# Designing a minibinder against ribosomal protein eS24

The target is small ribosomal subunit protein eS24 from Methanococcus aeolicus.

Target sequence: MEIKITSDRANPLLHRREVKFIANYDGTTPSVNEIKMKITAMLNADKSLTIVDSICQEYGNTESLGYVKIYDDEKSMNLFEKKSVLEKNKIEEAETTEEDGE

Starting binder sequence: SNYMLYLEELKLALEGQRTAPGRRYKRKLERKIEGVRTNHDLVAVLKEILAEIEFDEPDELIEKVQRIFKYFIRTVEAEMAQ

Here is the predicted structure of the unmutated complex.
């Protein structure tokens, strides 16, 4: 999976970095945690403060358009993100960690 | 005065909730901002809306919107104090 950053801007009022990208892959669409692992490594960002907002697959391509939000701290992330999104990202992260540990 | 920046980012934060209260109070904000030209005007409008939120039926989603409005009021007031 190859990631190309198309937009990367700070939002100091919402205490986050807003990043848009293109993911190119062979086979199936990457999971949320695969994208979090790759994008956080590329940006040297804290995985626990990164929310994958959306991944959209385009017709006729082996690529997806992605949007991630990288928060400055947990307080800001909890304020500006929906609780169910936070819980879903937490569960998906735990599952990936178990797989990596095996 | 950065009132337009604060206004746009508040709308973005309310949309980001992806909830009925978030959409409701975003629309109310949009109806009340016509005469806003300064940070002082913006704070007055935000406090008026916050008072309305405080009289709404309390639930977790309404309380989140309330916290977002309080955050922006404090942020704008902090800039005004400089």

All structures and binding outcomes described here come from computation, and none has been measured.

1. What is the expected binding outcome of the swap G16E? Prediction: probably much improved binding. G16, in the binder's first helix, only grazes target F80. Glutamate reaches out to form salt bridges with target R16 and K69. These attractions appear to outweigh both the nearby negative charges of target D53 and E81 and the loss of binder L12's contact with target L14. This design becomes the parent sequence, the best so far and the one on which further swaps are made.

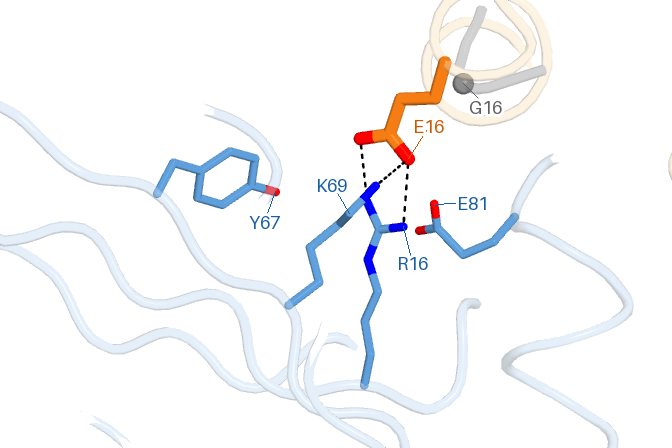
G16E beside target R16, Y67, K69 and E81, with the old side chain in gray, the new one in orange and target residues in blue. These views use one predicted model apiece and draw its polar contacts as dashes; a bond that most other predictions lack is treated as absent in the text.

2. How are Y6W, A13F, R18Y and T75W together expected to compare with the parent sequence? Prediction: binding is likely to be severely impaired. In the parent, binder Y6 rests on target L13, binder A13 meets target F80, binder R18 pairs with target D53, and binder T75 just reaches target L13. The new design cannot be placed reliably on the target. So many large rings may crowd the interface, but no single swap can be blamed. None is kept.

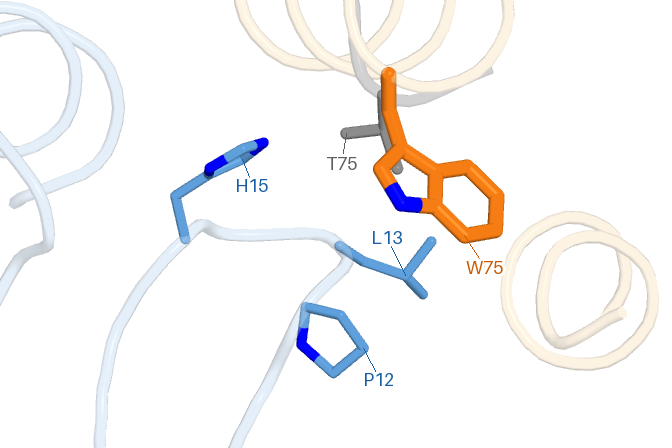
T75W near target P12, L13 and H15, with the old binder superimposed on the new pose.

3. How does G22A change affinity for the target? Prediction: it probably lowers it sharply. G22, in the binder's second helix, has no lasting contact with the target, and the alanine design has no dependable bound structure, so contacts do not explain the result. Glycine may allow a backbone shape or tight internal packing that alanine disturbs. G22 stays.

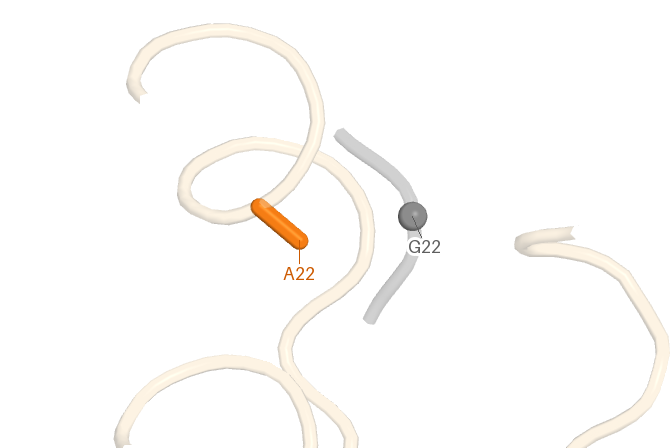
G22A with the old binder superimposed on the new pose and no target residue close enough to draw.

4. Does E16W improve complementarity at the interface? Prediction: no, modelled binding becomes far worse. Tryptophan cannot replace the salt bridges from binder E16 to target R16 and K69, and where the design sits becomes uncertain. Since glutamate outperforms both tiny glycine and bulky tryptophan, this site seems to reward negative charge more than filled space. The parent sequence keeps E16.

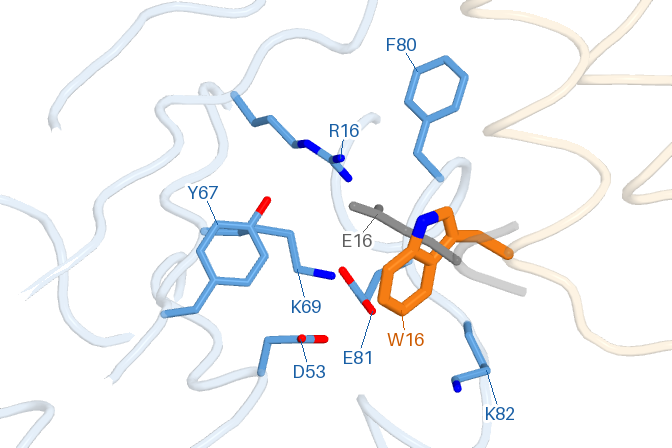
E16W among target R16, D53, Y67, K69, F80, E81 and K82.

5. What binding outcome is expected from Q17Y? Prediction: probably greatly diminished binding. Q17, in the binder's first helix, forms a hydrogen bond to the backbone of target F80. No trustworthy arrangement emerges with tyrosine, so its contacts are unknown. A rigid ring plausibly fails to fit where the slender, flexible glutamine approaches the target backbone. The swap is dropped.

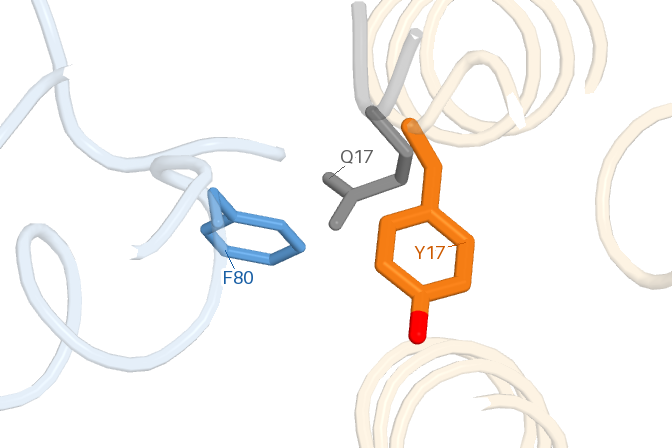
Q17Y next to target F80.

6. Relative to the parent sequence, how is R18Y alone expected to bind? Prediction: likely about as well. The binder's loop residue trades a salt bridge with target D53 for a hydrogen bond to the same aspartate, and binder T19 gains contact with target K82. A neutral donor seems able to stand in for arginine, which suggests that R18Y was not by itself responsible for the loss in design 2. With no clear gain, R18 remains.

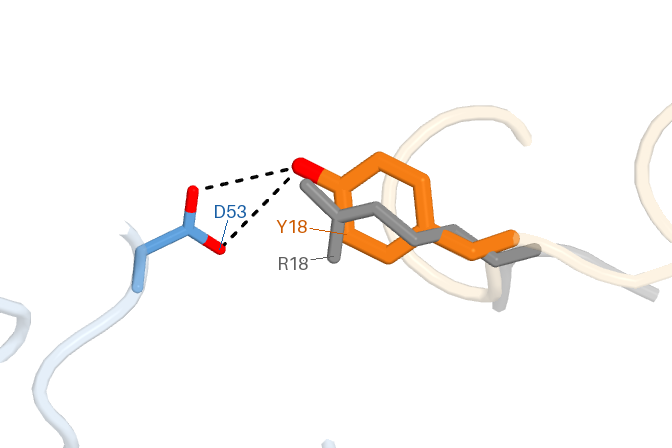
R18Y next to target D53.

7. What does E9A do to affinity for the target? Prediction: it probably raises it. E9, in the binder's first helix, forms a salt bridge with target R9, hydrogen bonds to target N11 and lies against target L13, but it also sits near the like charge of target E18. Alanine gives up the polar bonds and nestles against target L13 and L14. Binder L12 regains target L14, while binder L5 leaves target L13. Less repulsion and a better match to the leucines may be worth more than the lost bonds. E9A joins the parent sequence.

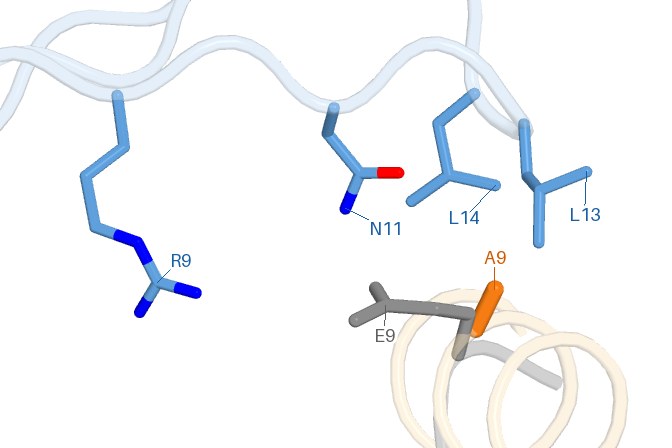
E9A beside target R9, N11, L13 and L14.

8. Do L12Q, H40R, F55A and L61D together improve the fit to the target? Prediction: yes, computed binding improves slightly. Q12, in the binder's first helix, keeps leucine's contact with target L14 and adds hydrogen bonds to target N11 and E18. Binder T19 also settles against target K82. Binder positions 40 and 55 in the third helix and 61 in the fourth make no persistent target contact before or after. Glutamine looks suited to this border between oily and polar surface, though its share of the gain is not isolated. All four swaps are carried forward.

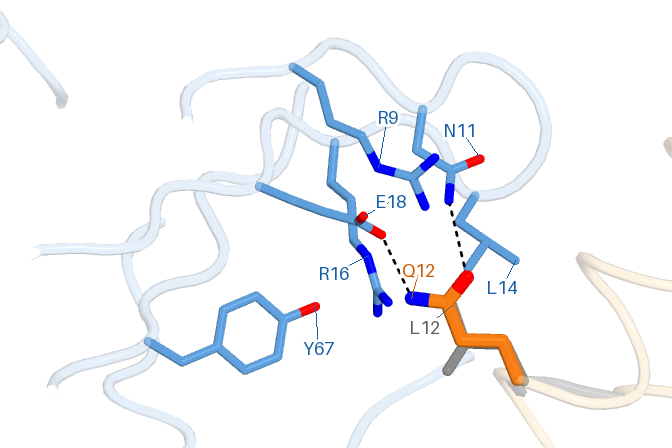
L12Q among target R9, N11, L14, R16, E18 and Y67.

9. What is the expected effect of K64Y on binding? Prediction: probably little change. K64, in the binder's fourth helix, lies along target L79 and hydrogen bonds to the backbone of target N78, L79 and E81. Tyrosine instead bonds to the backbone of target F80 and covers target F80, E81 and K82. Among other shifts, binder A13 and Q17 lose their hold on target F80, while binder Q17 and E60 pick up target K82. Gains and losses appear to cancel, and K64 is retained.

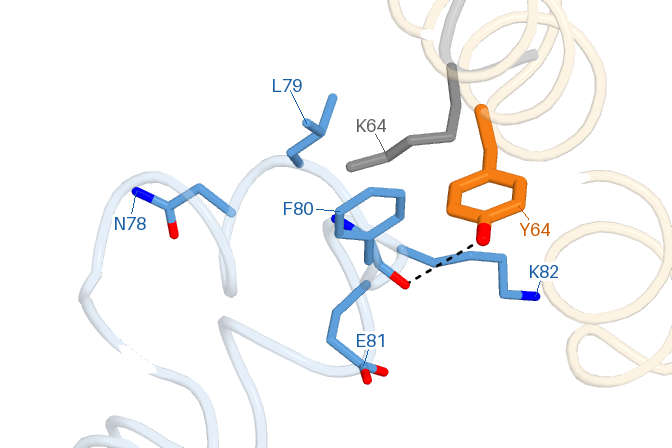
K64Y alongside target N78, L79, F80, E81 and K82.

10. How is R18K expected to fare against the parent sequence? Prediction: binding is likely impaired. Lysine keeps the positive charge but loses the salt bridge to target D53 and only brushes target K82. Binder T19 also leaves target K82, and new bonds from binder Q12 to target R9 and binder E60 to target K83 do not compensate. Arginine and tyrosine both engage target D53 and fare alike, so reaching it seems more important than charge alone. R18 stays.

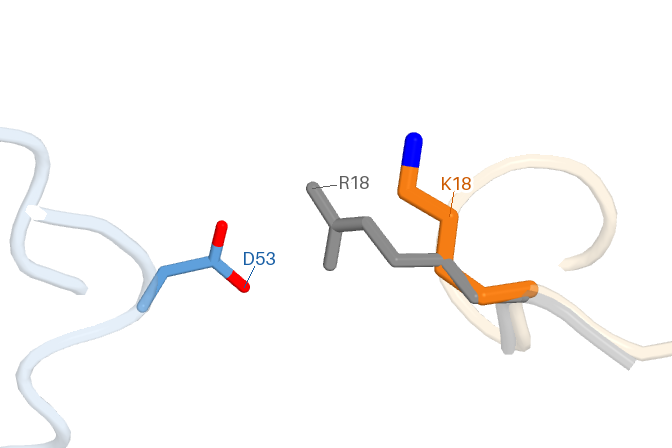
R18K shown with target D53.

11. How do A13Y, T19Y, Y71V and F72G together change affinity? Prediction: they probably lower it greatly. In the parent, binder Y71 hydrogen bonds to target H15 and the backbone of target L13, and sits against target H15, L79 and F80. Binder F72 covers target L14, while binder A13 and T19 touch target F80 and K82, respectively. The new design has no reliable placement. Removing rings from the fourth helix could leave a hollow, and adding them elsewhere could cause crowding, but these effects cannot be separated. The parent sequence is unchanged.

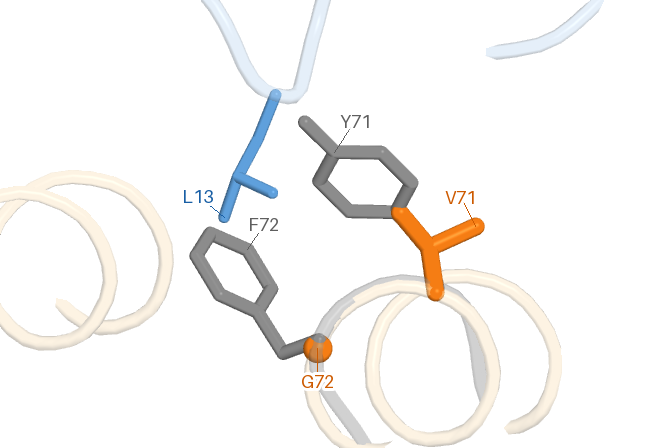
Y71V and F72G near target L13, with the old binder superimposed on the new pose.

12. Do T19S, D59S, I62V and Y71F make the interface more complementary? Prediction: no, modelled binding worsens slightly. Binder F71 still meets target L79 and F80, but it loses tyrosine's hydrogen bonds to target H15 and the L13 backbone, as well as its packing against that histidine. In the binder's loop, S19 only skims target K82, where threonine made fuller contact. Binder positions 59 and 62 have no stable target partner in either form. The missing tyrosine hydroxyl is one possible cause among these changes, and the set is discarded.

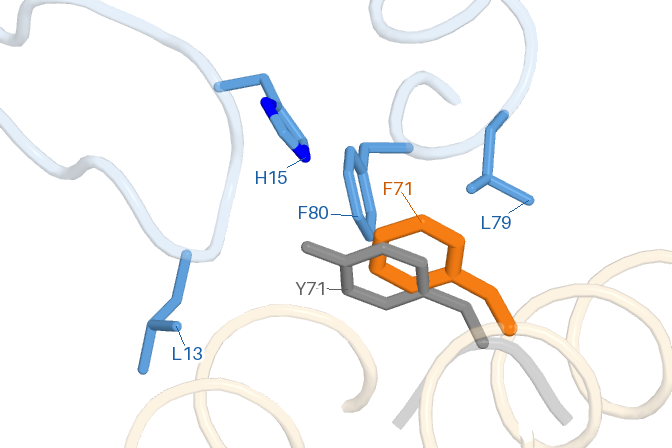
Y71F in design 12, with target L13, H15, L79 and F80.

13. What binding outcome is expected from E34R, D59S, I62V and Y71F? Prediction: probably diminished binding. Binder F71 again keeps target L79 and F80 without tyrosine's hydrogen bonds, and binder T19 slips off target K82. The drop is clearer than in design 12, which has T19S in place of E34R. Binder loop position 34 has no consistent target contact as glutamate or arginine, so the contacts leave that difference unexplained. These swaps are not kept.

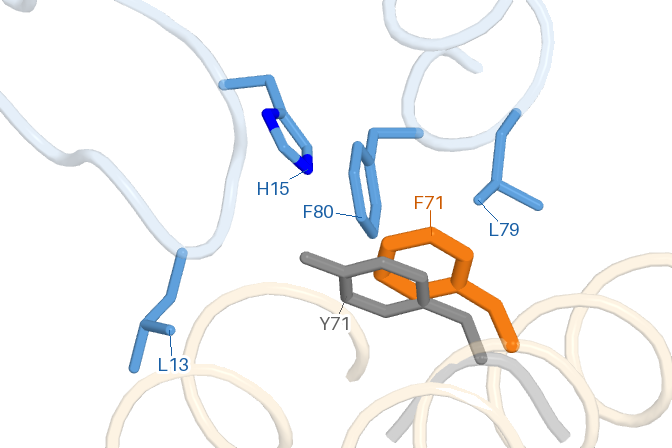
Y71F in design 13, with target L13, H15, L79 and F80.

14. How should Y71F on its own compare with the parent sequence? Prediction: binding is likely a little impaired. The ring still sits against target H15, L79 and F80, but the hydrogen bonds to target H15 and the L13 backbone disappear. Added packing by binder I68 and F72 does not make up the difference. This isolates a modest benefit from the hydroxyl, whose loss could account for design 12 but probably only part of design 13. Y71 stays.

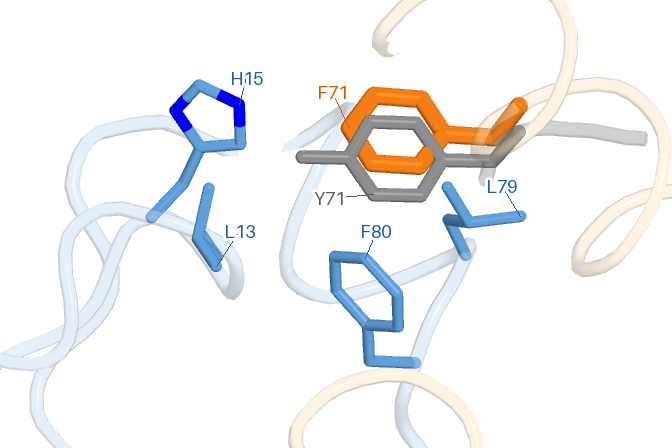
Y71F as a single swap, with target L13, H15, L79 and F80.

15. How does I68Y alter affinity for the target? Prediction: it probably lowers it a great deal. I68, in the binder's fourth helix, makes only glancing contact with target L79 and F80. Tyrosine presses on both and hydrogen bonds to the backbone of target F80, while binder Q17 loses its own bond there. Design 9 makes a similar exchange harmlessly, so that alone does not explain the drop. The larger ring may strain the fit of the surrounding helices despite its added contacts. I68 is retained.

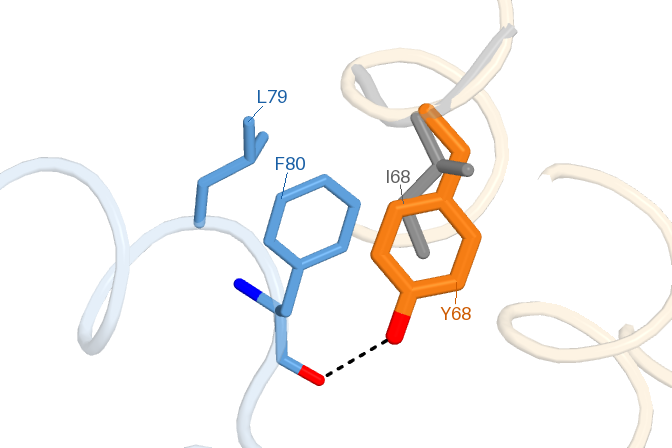
I68Y beside target L79 and F80.

16. Does A13V improve complementarity with the target? Prediction: no, computed binding is essentially unchanged. Valine touches target F80 from the first helix, as alanine does. Meanwhile, binder Q12 loses its contacts with target N11 and L14, and binder T19 leaves target K82. There seems to be room for a little more bulk here, but no net reward for it. The parent sequence keeps A13.

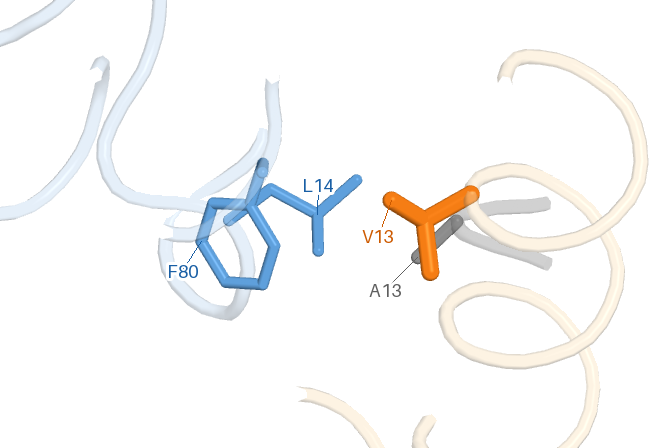
A13V beside target L14 and F80.

17. What is the expected binding outcome of A9F? Prediction: probably weaker binding. Phenylalanine keeps alanine's contacts with target L13 and L14 and extends to target N11. Binder Q12 shifts from target N11 and L14 to a hydrogen bond with target Y67, and binder Y71 no longer rests against target H15. Alanine outperforms both glutamate and phenylalanine here, suggesting that a small nonpolar side chain best suits the space by the target's leucines. A9 remains.

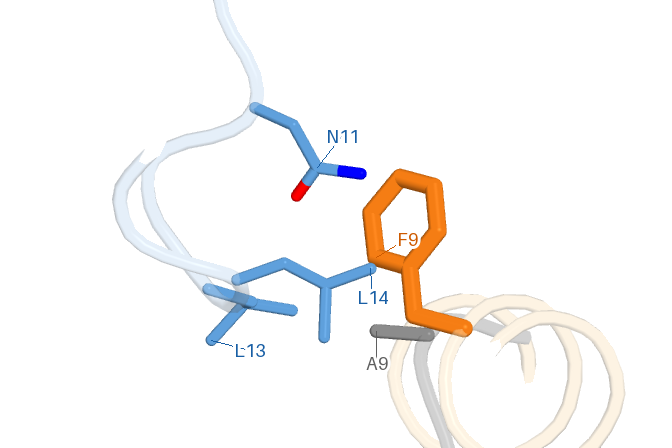
A9F beside target N11, L13 and L14.

18. How is R67M expected to bind relative to the parent sequence? Prediction: likely comparably. Arginine and methionine at this position in the binder's fourth helix both make only faint contact with target L79, and the other contacts hold steady. The position appears peripheral, with little depending on its charge. The swap is not carried forward.

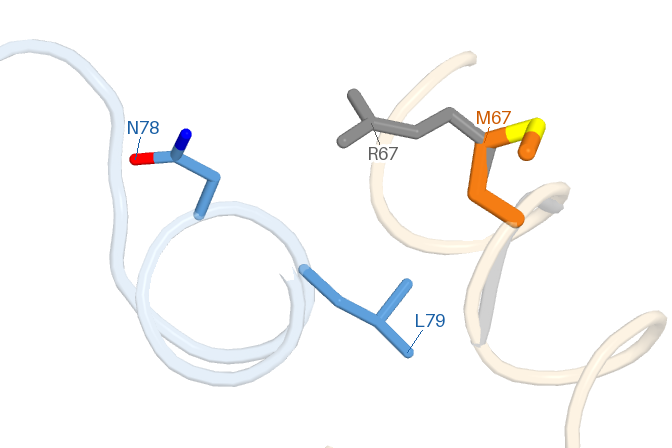
R67M near target N78 and L79.

The best design overall is design 8, which carries E9A, L12Q, G16E, H40R, F55A and L61D. It is predicted to bind far better than the starting sequence, and its interface is modelled with confidence.

Final binder sequence: SNYMLYLEALKQALEEQRTAPGRRYKRKLERKIEGVRTNRDLVAVLKEILAEIEADEPDEDIEKVQRIFKYFIRTVEAEMAQ

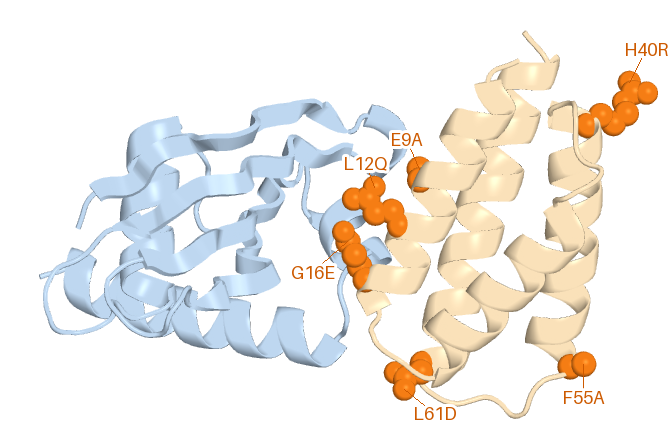
The whole final complex, with the target in pale blue, the binder in pale orange and side chains that differ from the start as orange spheres.

The predictions favor a binder whose first and fourth helices cover the target's hydrophobic L13, L14, L79 and F80 while pairing with the polar groups around them. The strongest gain comes from glutamate at binder position 16, facing target R16 and K69. Elsewhere on the first helix, they favor alanine at 9, a small nonpolar residue such as alanine or valine at 13, and glutamine at 17 for the backbone of target F80. Glutamine at binder position 12 suits target N11 and E18, although it is tested only alongside other swaps. Binder loop position 18 does best with a donor that reaches target D53, either arginine or tyrosine.

On the binder's fourth helix, the predictions favor tyrosine at 71, with phenylalanine slightly behind, and accept lysine or tyrosine at 64 to bond with the target backbone. Binder Y6 and F72 supply rings against target L13 and L14, though neither is varied alone.

The swaps predicted to weaken binding show what to avoid in the binder: large aromatic residues at 9, 16, 17 and 68, lysine at 18, and alanine in place of G22, even though that glycine lies outside the interface.